User: Which surface does the binder cover on this target, Na(+)-translocating NADH-quinone reductase subunit B from Lacimicrobium? The binder is an 83-residue minibinder.

Target: MNFQLESLLRNKPVIEYVGVLSFEMSVYLVQISVDGQRGLVYANDSKPKKFSSLGQIRDLFTDFKVGQAELVHQSAYGEMIGSDEESDNTMRLPIRLGADCSL

Starting binder: SRAIRELLRLAEKYGRALRKNPSEAILAEFQRELDRVLKKDPSERGRRYRFIGFEIGKAEAFGDEESKRELMAQLRAAEAADS

In silico complex, binder last:
């Protein structure tokens, strides 16, 4: 499922989950869940929106209600020896995004 | 702890360097120095400290004080839980 950034900004849906995917090359992609559907945020039909900093992402979500957010470490594909199938190898850090809904 | 102080020192040093000159070479050197200080510890603790330290440095590079503050608090909380 692909979420178009301009549609998100227009509709301002409640966002159940935000996963900020951090890659070692200082690039972030954003994964969200809306109405039980999970997918990446896209700048256009064919390309995920790349972000340069957490601050840019925090600014994006300022006016949204966000249920849960994480910063997720992503290994570069093919750099690990052996299987990458174990989900427990993914490092996740809880972060706060969106309007203050942590109360 | 001494390891946390070293991580913060590296994050500040390389964050400031990246702010002056954004480059893949400086970013790669930062990653190597994090690995050196943590002795490439493969445990969940070592990987967590490395990840947080790297993100603090990137927050410093962009002058993102809010993200830096949040990440530093998480690092200190993780250290306290390890005591």

Model: It covers a hydrophobic patch of target strands around Leu71, Met91 and Leu93, the stretch from Ser22 to Tyr28, and a helix bearing Gly55 and Arg58. Binder helices 3 and 4 supply most of the contacts. The structures are modeled, so every binding effect here is a prediction, not a measurement.

User: The starting design is the current lead. I claim that mutating it with F51W and Q74N makes a better binder. Agree or disagree?

Model: Agree, it is predicted to bind better. Binder Phe51, on helix 3, rests on the strand patch. Tryptophan keeps that seat, reaches target Arg92 and hydrogen-bonds to Ser22, plausibly through the ring NH that phenylalanine lacks. On helix 4, Asn74 keeps glutamine's bond to the target's Pro94 backbone and adds contact with Leu93. Either mutation could be responsible, and both enter the current lead.

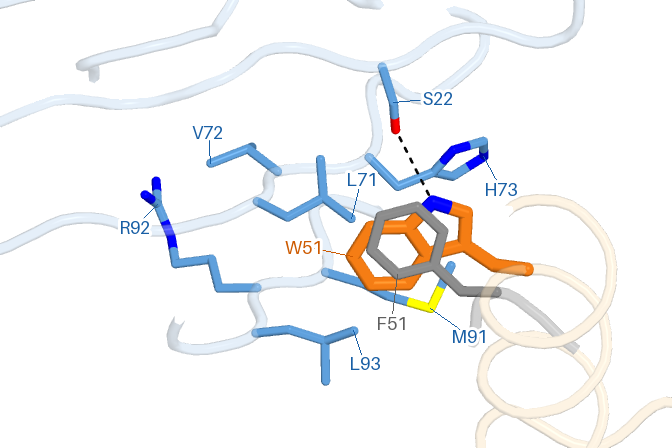
F51W beside target Ser22, Leu71, Met91 and Leu93, with the old side chain gray, the new one orange and target residues blue. Throughout, dashed lines are the polar contacts of just the one model drawn; some don't hold up in repeat predictions, and the text doesn't count them.

User: In what direction, if any, would E55L with D64S move binding?

Model: Sharply downward, in the prediction. Binder Glu55 hydrogen-bonds to target Tyr28 and lies against Leu71, while Asp64, in the loop after helix 3, bonds to the target's Gly55 backbone. Leucine's side chain cannot hydrogen-bond, which may matter, but the variant cannot be placed reliably, so its contacts are unknown.

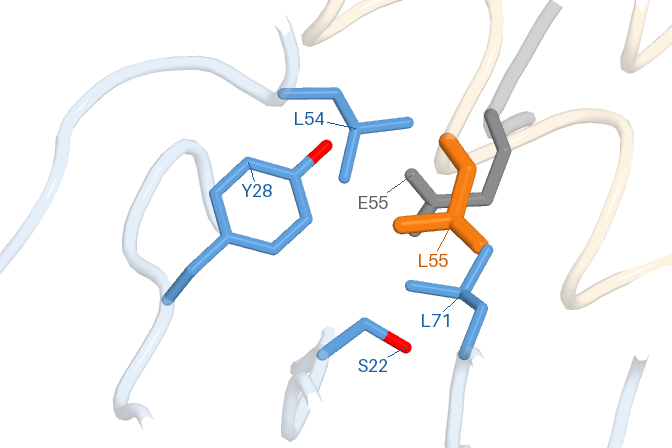
E55L laid onto the earlier design's pose, near target Ser22, Tyr28 and Leu71.

User: Would I52F with S67N make the binder better?

Model: Probably not; it looks far worse. Binder Ile52 touches target Leu93, and Ser67, on helix 4, sits against Leu54 and bonds to Arg58. Both replacements are bulkier and might crowd the interface, though no dependable pose emerges to confirm that.

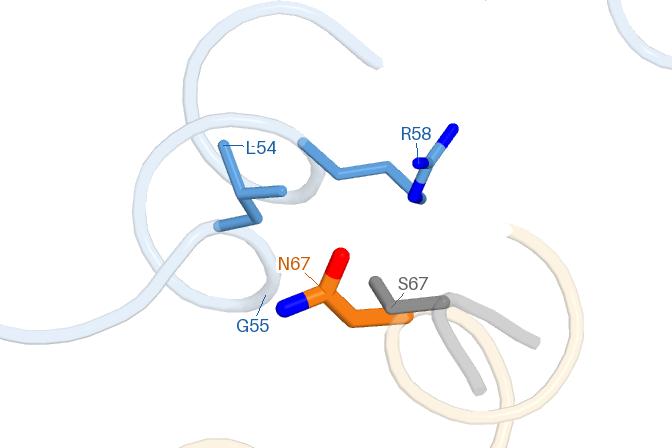
S67N beside target Leu54, Gly55 and Arg58.

User: Is the R50S, D64G version a better binder than the current lead?

Model: No, it is predicted to be poorer. Binder Arg50, on helix 3, loses its salt bridge to target Glu24, and Gly64 has no side chain to bond with Gly55. Binder Gln31 and Phe54 also give up contacts with Glu24, so both edges of the site seem to loosen.

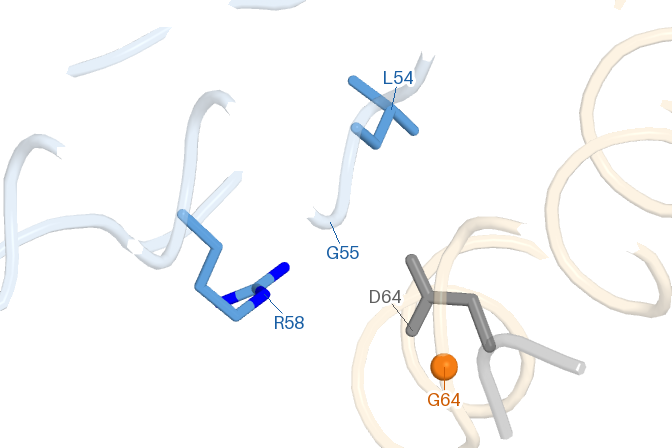
D64G beside target Leu54, Gly55 and Arg58.

User: Claim: F54L with D64E beats the current lead. Do you agree?

Model: I disagree; predicted binding is about equal. Binder Leu54 only grazes target Glu24, where phenylalanine lay against it. Glu64 keeps the Gly55 bond and adds one to target Ser53, probably through its longer reach. Gain and loss may cancel, and the current lead stays.

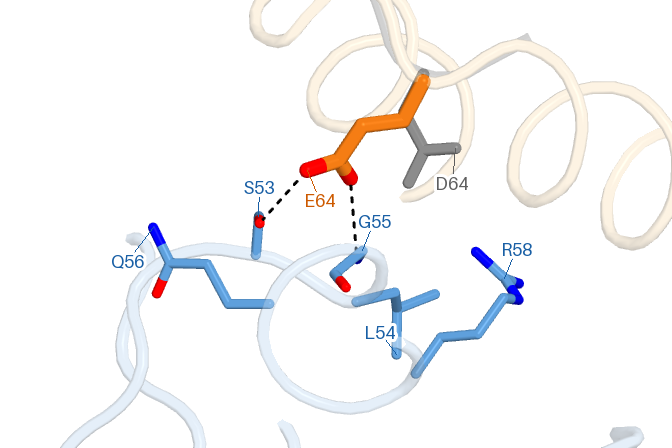
D64E beside target Ser53, Gly55 and Arg58.

User: Which way, if at all, would D64G with E66L shift binding?

Model: Steeply downward, as modeled. The bond to target Gly55 disappears again. On helix 4, binder Leu66 touches target Arg58 and Leu103 but cannot form glutamate's salt bridge with Arg58. The added hydrophobic contact apparently fails to repay the polar losses.

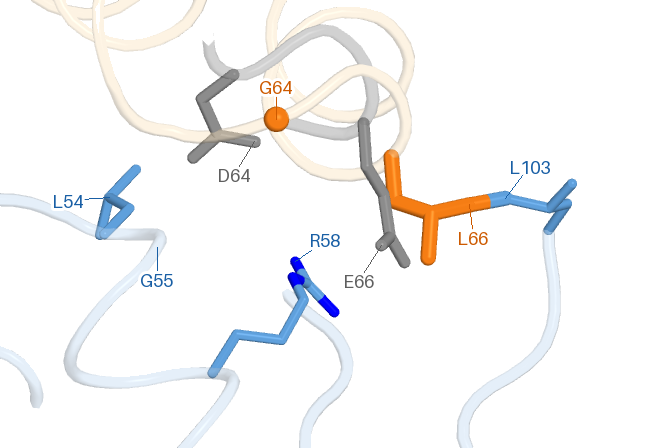
E66L and D64G near target Gly55, Arg58 and Leu103.

User: Would E55F with E70D improve the binder?

Model: Probably not; it looks much weaker, and its placement is uncertain. Phenylalanine removes the carboxylate that bonds to target Tyr28. Binder Glu70, on helix 4, lies against target Ile95 and bonds to the Arg96 backbone, which a shorter aspartate might not reach.

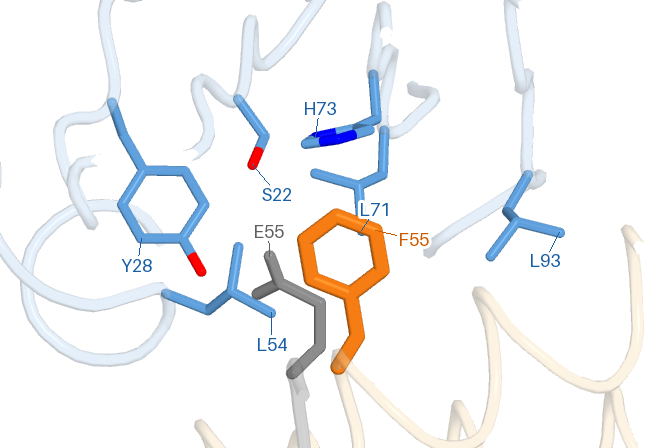
E55F among target Ser22, Tyr28, Leu71 and Leu93.

User: Does the R47L, E55S version bind better than the current lead?

Model: No, it is predicted to be far poorer, with no trustworthy pose. Binder Arg47, on helix 3, only brushes target Met91, so I suspect the loss of Glu55 more. Serine is polar but may be too short to reach target Tyr28.

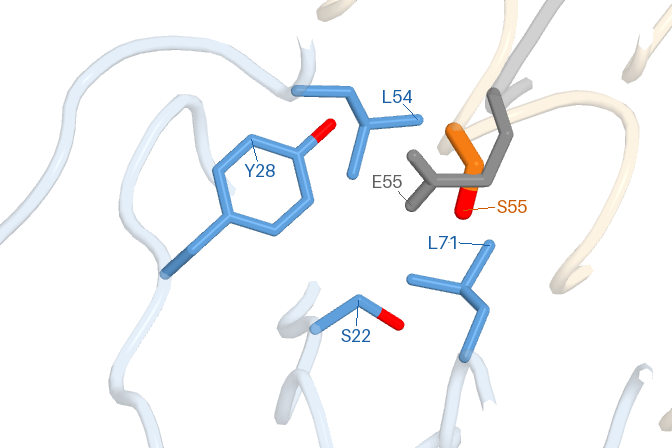
E55S laid onto the earlier design's pose, near target Ser22, Tyr28 and Leu71.

User: Claim: the Q31E, I52V variant is the better binder. Agree or disagree?

Model: Disagree; it is predicted to bind far worse. Binder Gln31, on helix 2, bonds to both the backbone and side chain of target Glu24. Glutamate loses those bonds and just skims Met25, plausibly because like charges repel. Val52 still touches target Leu93, making position 31 the likelier cause.

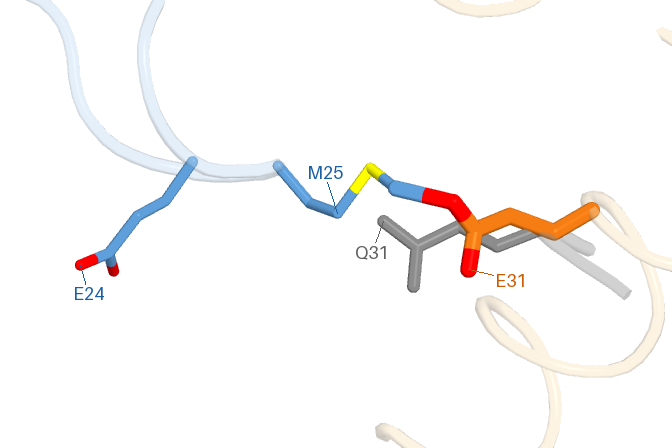
Q31E beside target Glu24 and Met25.

User: In what direction, if any, would K58A with N74Q move binding?

Model: Far downward, by prediction, and the binding arrangement is unresolved. Binder Lys58, on helix 3, bonds to target Tyr28 and the Met25 backbone, which alanine cannot do. Gln74 simply restores the starting residue, so losing the lysine is the stronger suspect.

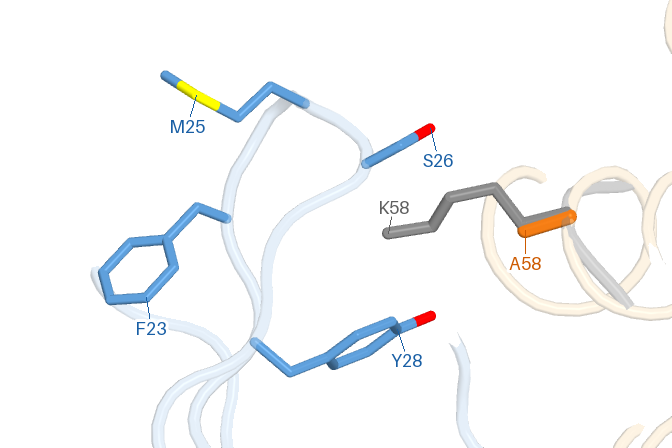
K58A laid onto the earlier design's pose, near target Phe23, Met25 and Tyr28.

User: Would R50K with S67T make the binder better?

Model: Probably not; it looks worse. Binder Thr67 keeps serine's contacts with target Leu54 and Arg58. Lys50 keeps the positive charge yet loses the bridge to target Glu24, and binder Gln31 loses its bond to that side chain. Arginine's reach and forked tip may matter beyond charge.

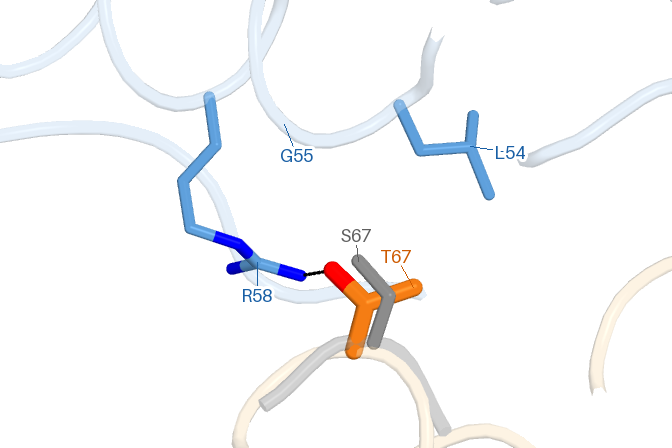
S67T beside target Leu54, Gly55 and Arg58.

User: Is the F62H, N74S version a better binder than the current lead?

Model: No, they are predicted to be on par. Binder Phe62, on helix 3, rests on target Ser52 and Ser53; histidine stays against Ser53 and bonds to the Ser52 backbone. Ser74 keeps touching target Leu93 but drops the Pro94 bond. These may offset each other, and neither mutation is kept.

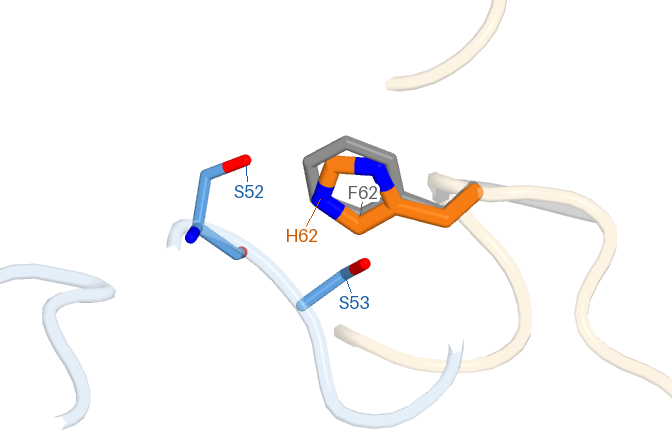
F62H beside target Ser52 and Ser53.

User: Claim: Q31K with F62A outperforms the current lead. Agree?

Model: Disagree; the prediction is weaker binding. Binder Lys31 trades glutamine's hydrogen bonds for a salt bridge to target Glu24, while Arg50 loses its own, perhaps through competition. Ala62 hardly reaches target Ser53. The pair leaves open which change costs more.

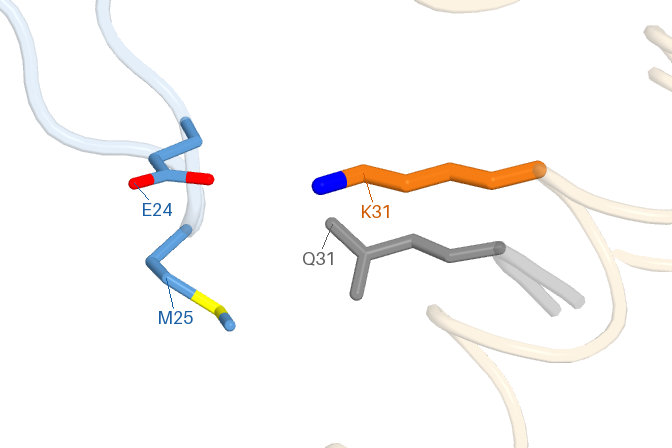
Q31K beside target Glu24 and Met25.

User: Which way, if at all, would Q31K with E70N move binding?

Model: Strongly downward, as computed. This time binder Lys31 keeps the bond to the target's Glu24 backbone alongside its salt bridge. Asn70, shorter and neutral, loses hold of target Ile95 and Arg96, which may explain much of the drop.

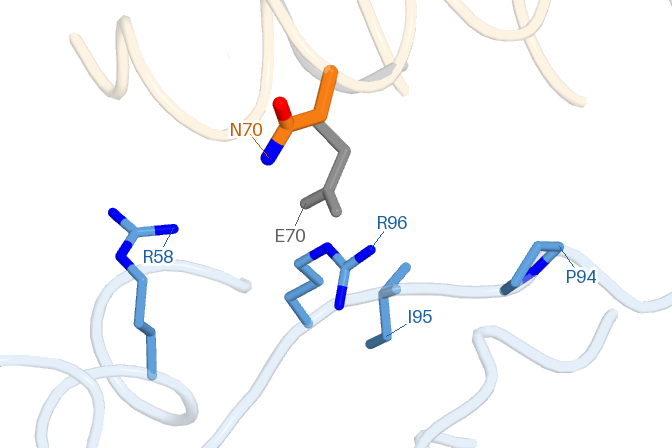
E70N near target Arg58, Ile95 and Arg96.

User: Would I52M with E55Q help?

Model: Probably not; binding looks far worse. Binder Met52 still touches target Leu93. Gln55 keeps the Tyr28 bond and Leu71 contact, though it no longer lies against Tyr28. Binder Gln31 and Arg50 also lose the target's Glu24 side chain. Charge at 55 may matter, but the local contacts hardly explain so large a fall.

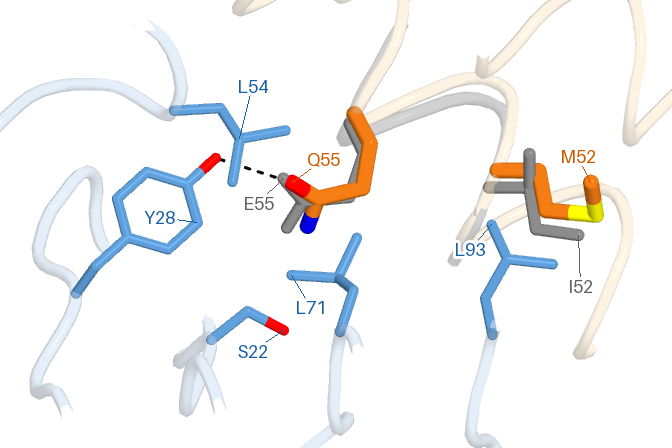
E55Q and I52M near target Tyr28, Leu71 and Leu93.

User: Is the E33Q, F62A version a better binder than the current lead?

Model: Yes, it is predicted to be better. Binder position 33, on helix 2, has no lasting target contact before or after, and Ala62 gives up most of phenylalanine's contact with the target serines. Elsewhere, binder Glu55 gains a bond to target Ser22, and Lys58 one to the Phe23 backbone. The binder may settle differently, but the mutated residues' own contacts don't explain the gain. F62A also appeared in a weaker variant, so credit belongs to the pair. Both join the current lead.

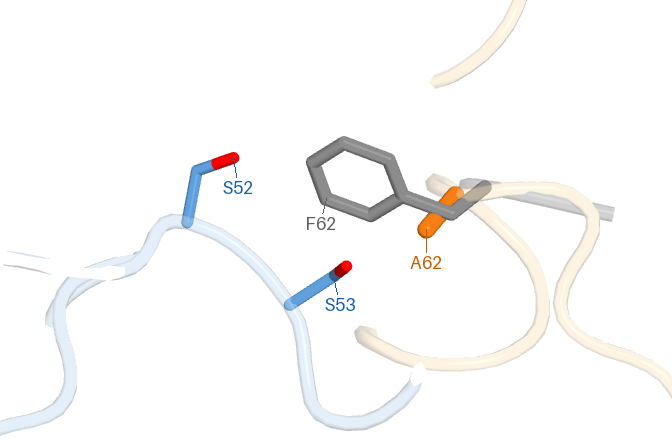
F62A beside target Ser52 and Ser53.

User: Claim: R48Y with S67T improves on this current lead. Agree or disagree?

Model: Disagree; it is expected to bind far worse. Binder Arg48, on helix 3, lies on target Met91 and bonds to the Arg92 backbone; tyrosine keeps only the Met91 contact. Binder Ile52 and Asn74 also lose their links to target Leu93 and Pro94, respectively. Thr67 again preserves serine's contacts, which suggests position 48, though threonine is never tested alone.

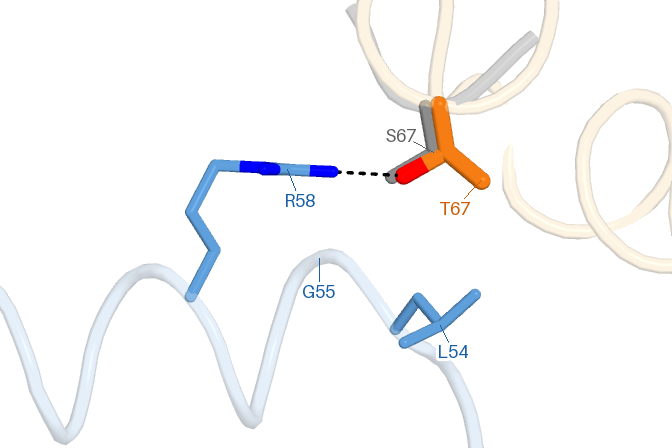
S67T near target Leu54, Gly55 and Arg58.

User: In what direction, if any, would Q31R with W51F move binding?

Model: Sharply downward, in the model. Binder Phe51 loses tryptophan's bond to target Ser22 and its contact with Val72 and Arg92. Arg31 swaps glutamine's hydrogen bonds for a salt bridge to target Glu24. This fits a preference for the larger ring, but either mutation could contribute.

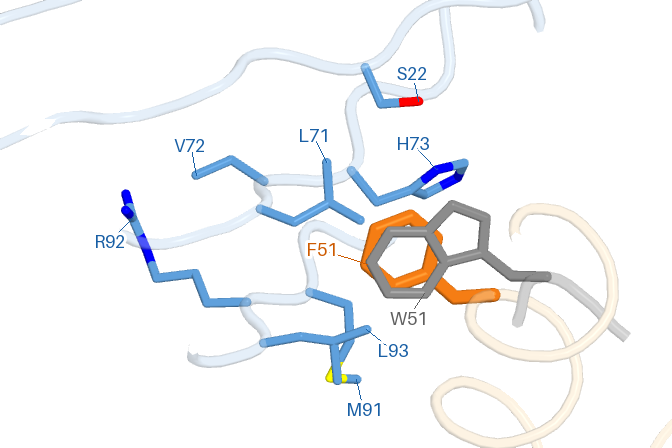
W51F among target Ser22, Val72, Arg92 and Leu93.

User: Would F54N with K58R make the binder better?

Model: Probably not; it looks worse. Binder Asn54 leaves target Glu24, and Gln31 loses its bonds there too. Arg58 on the binder bonds to target Ser22 and Tyr28 but misses the Phe23 and Met25 backbone, which lysine's compact tip may fit better.

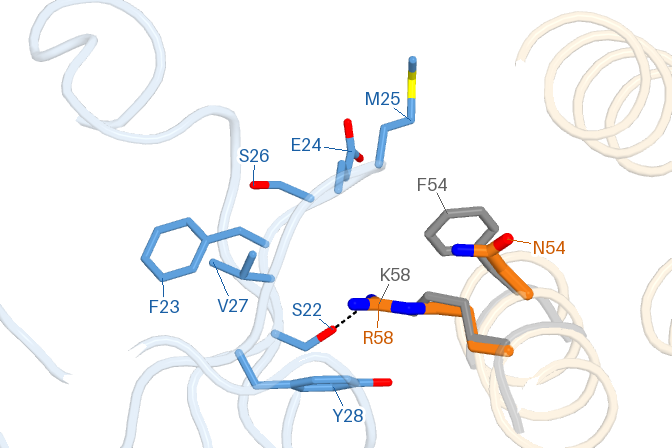
K58R and F54N along the target stretch from Ser22 to Tyr28.

User: Which design is best overall, and what does this target want?

Model: The best carries F51W, Q74N, E33Q and F62A. It is predicted to bind far better than the start, with a confidently modeled interface.

Final binder: SRAIRELLRLAEKYGRALRKNPSEAILAEFQRQLDRVLKKDPSERGRRYRWIGFEIGKAEAAGDEESKRELMANLRAAEAADS

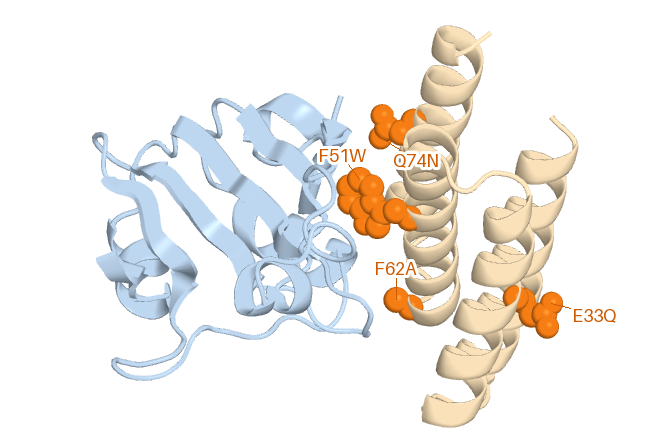
The whole final complex, target pale blue and binder pale orange, with side chains that differ from the start as orange spheres.

Model: Because mutations come in pairs, individual preferences are inferences. At the center, the predictions favor a large aromatic, binder Trp51, over target Leu71, Met91 and Leu93, with Ile52 beside it. Binder Arg48 and Asn74 bond to the target backbone nearby, although serine at 74 appears tolerable.

Along target Ser22 to Tyr28, they favor specific polar partners: binder Glu55 for Ser22 and Tyr28, Lys58 for the backbone, and neutral Gln31 with positive Arg50 for Glu24, against which Phe54 rests. Around the target's Gly55, Arg58 and Arg96, they favor an acid at binder 64, glutamates at 66 and 70, and a small serine at 67. Position 62 needs no large ring.

The predictions argue against replacing Glu55, putting a charge at 31, shortening Glu70, placing glycine at 64, or trading the binder's salt bridges for hydrophobic contact.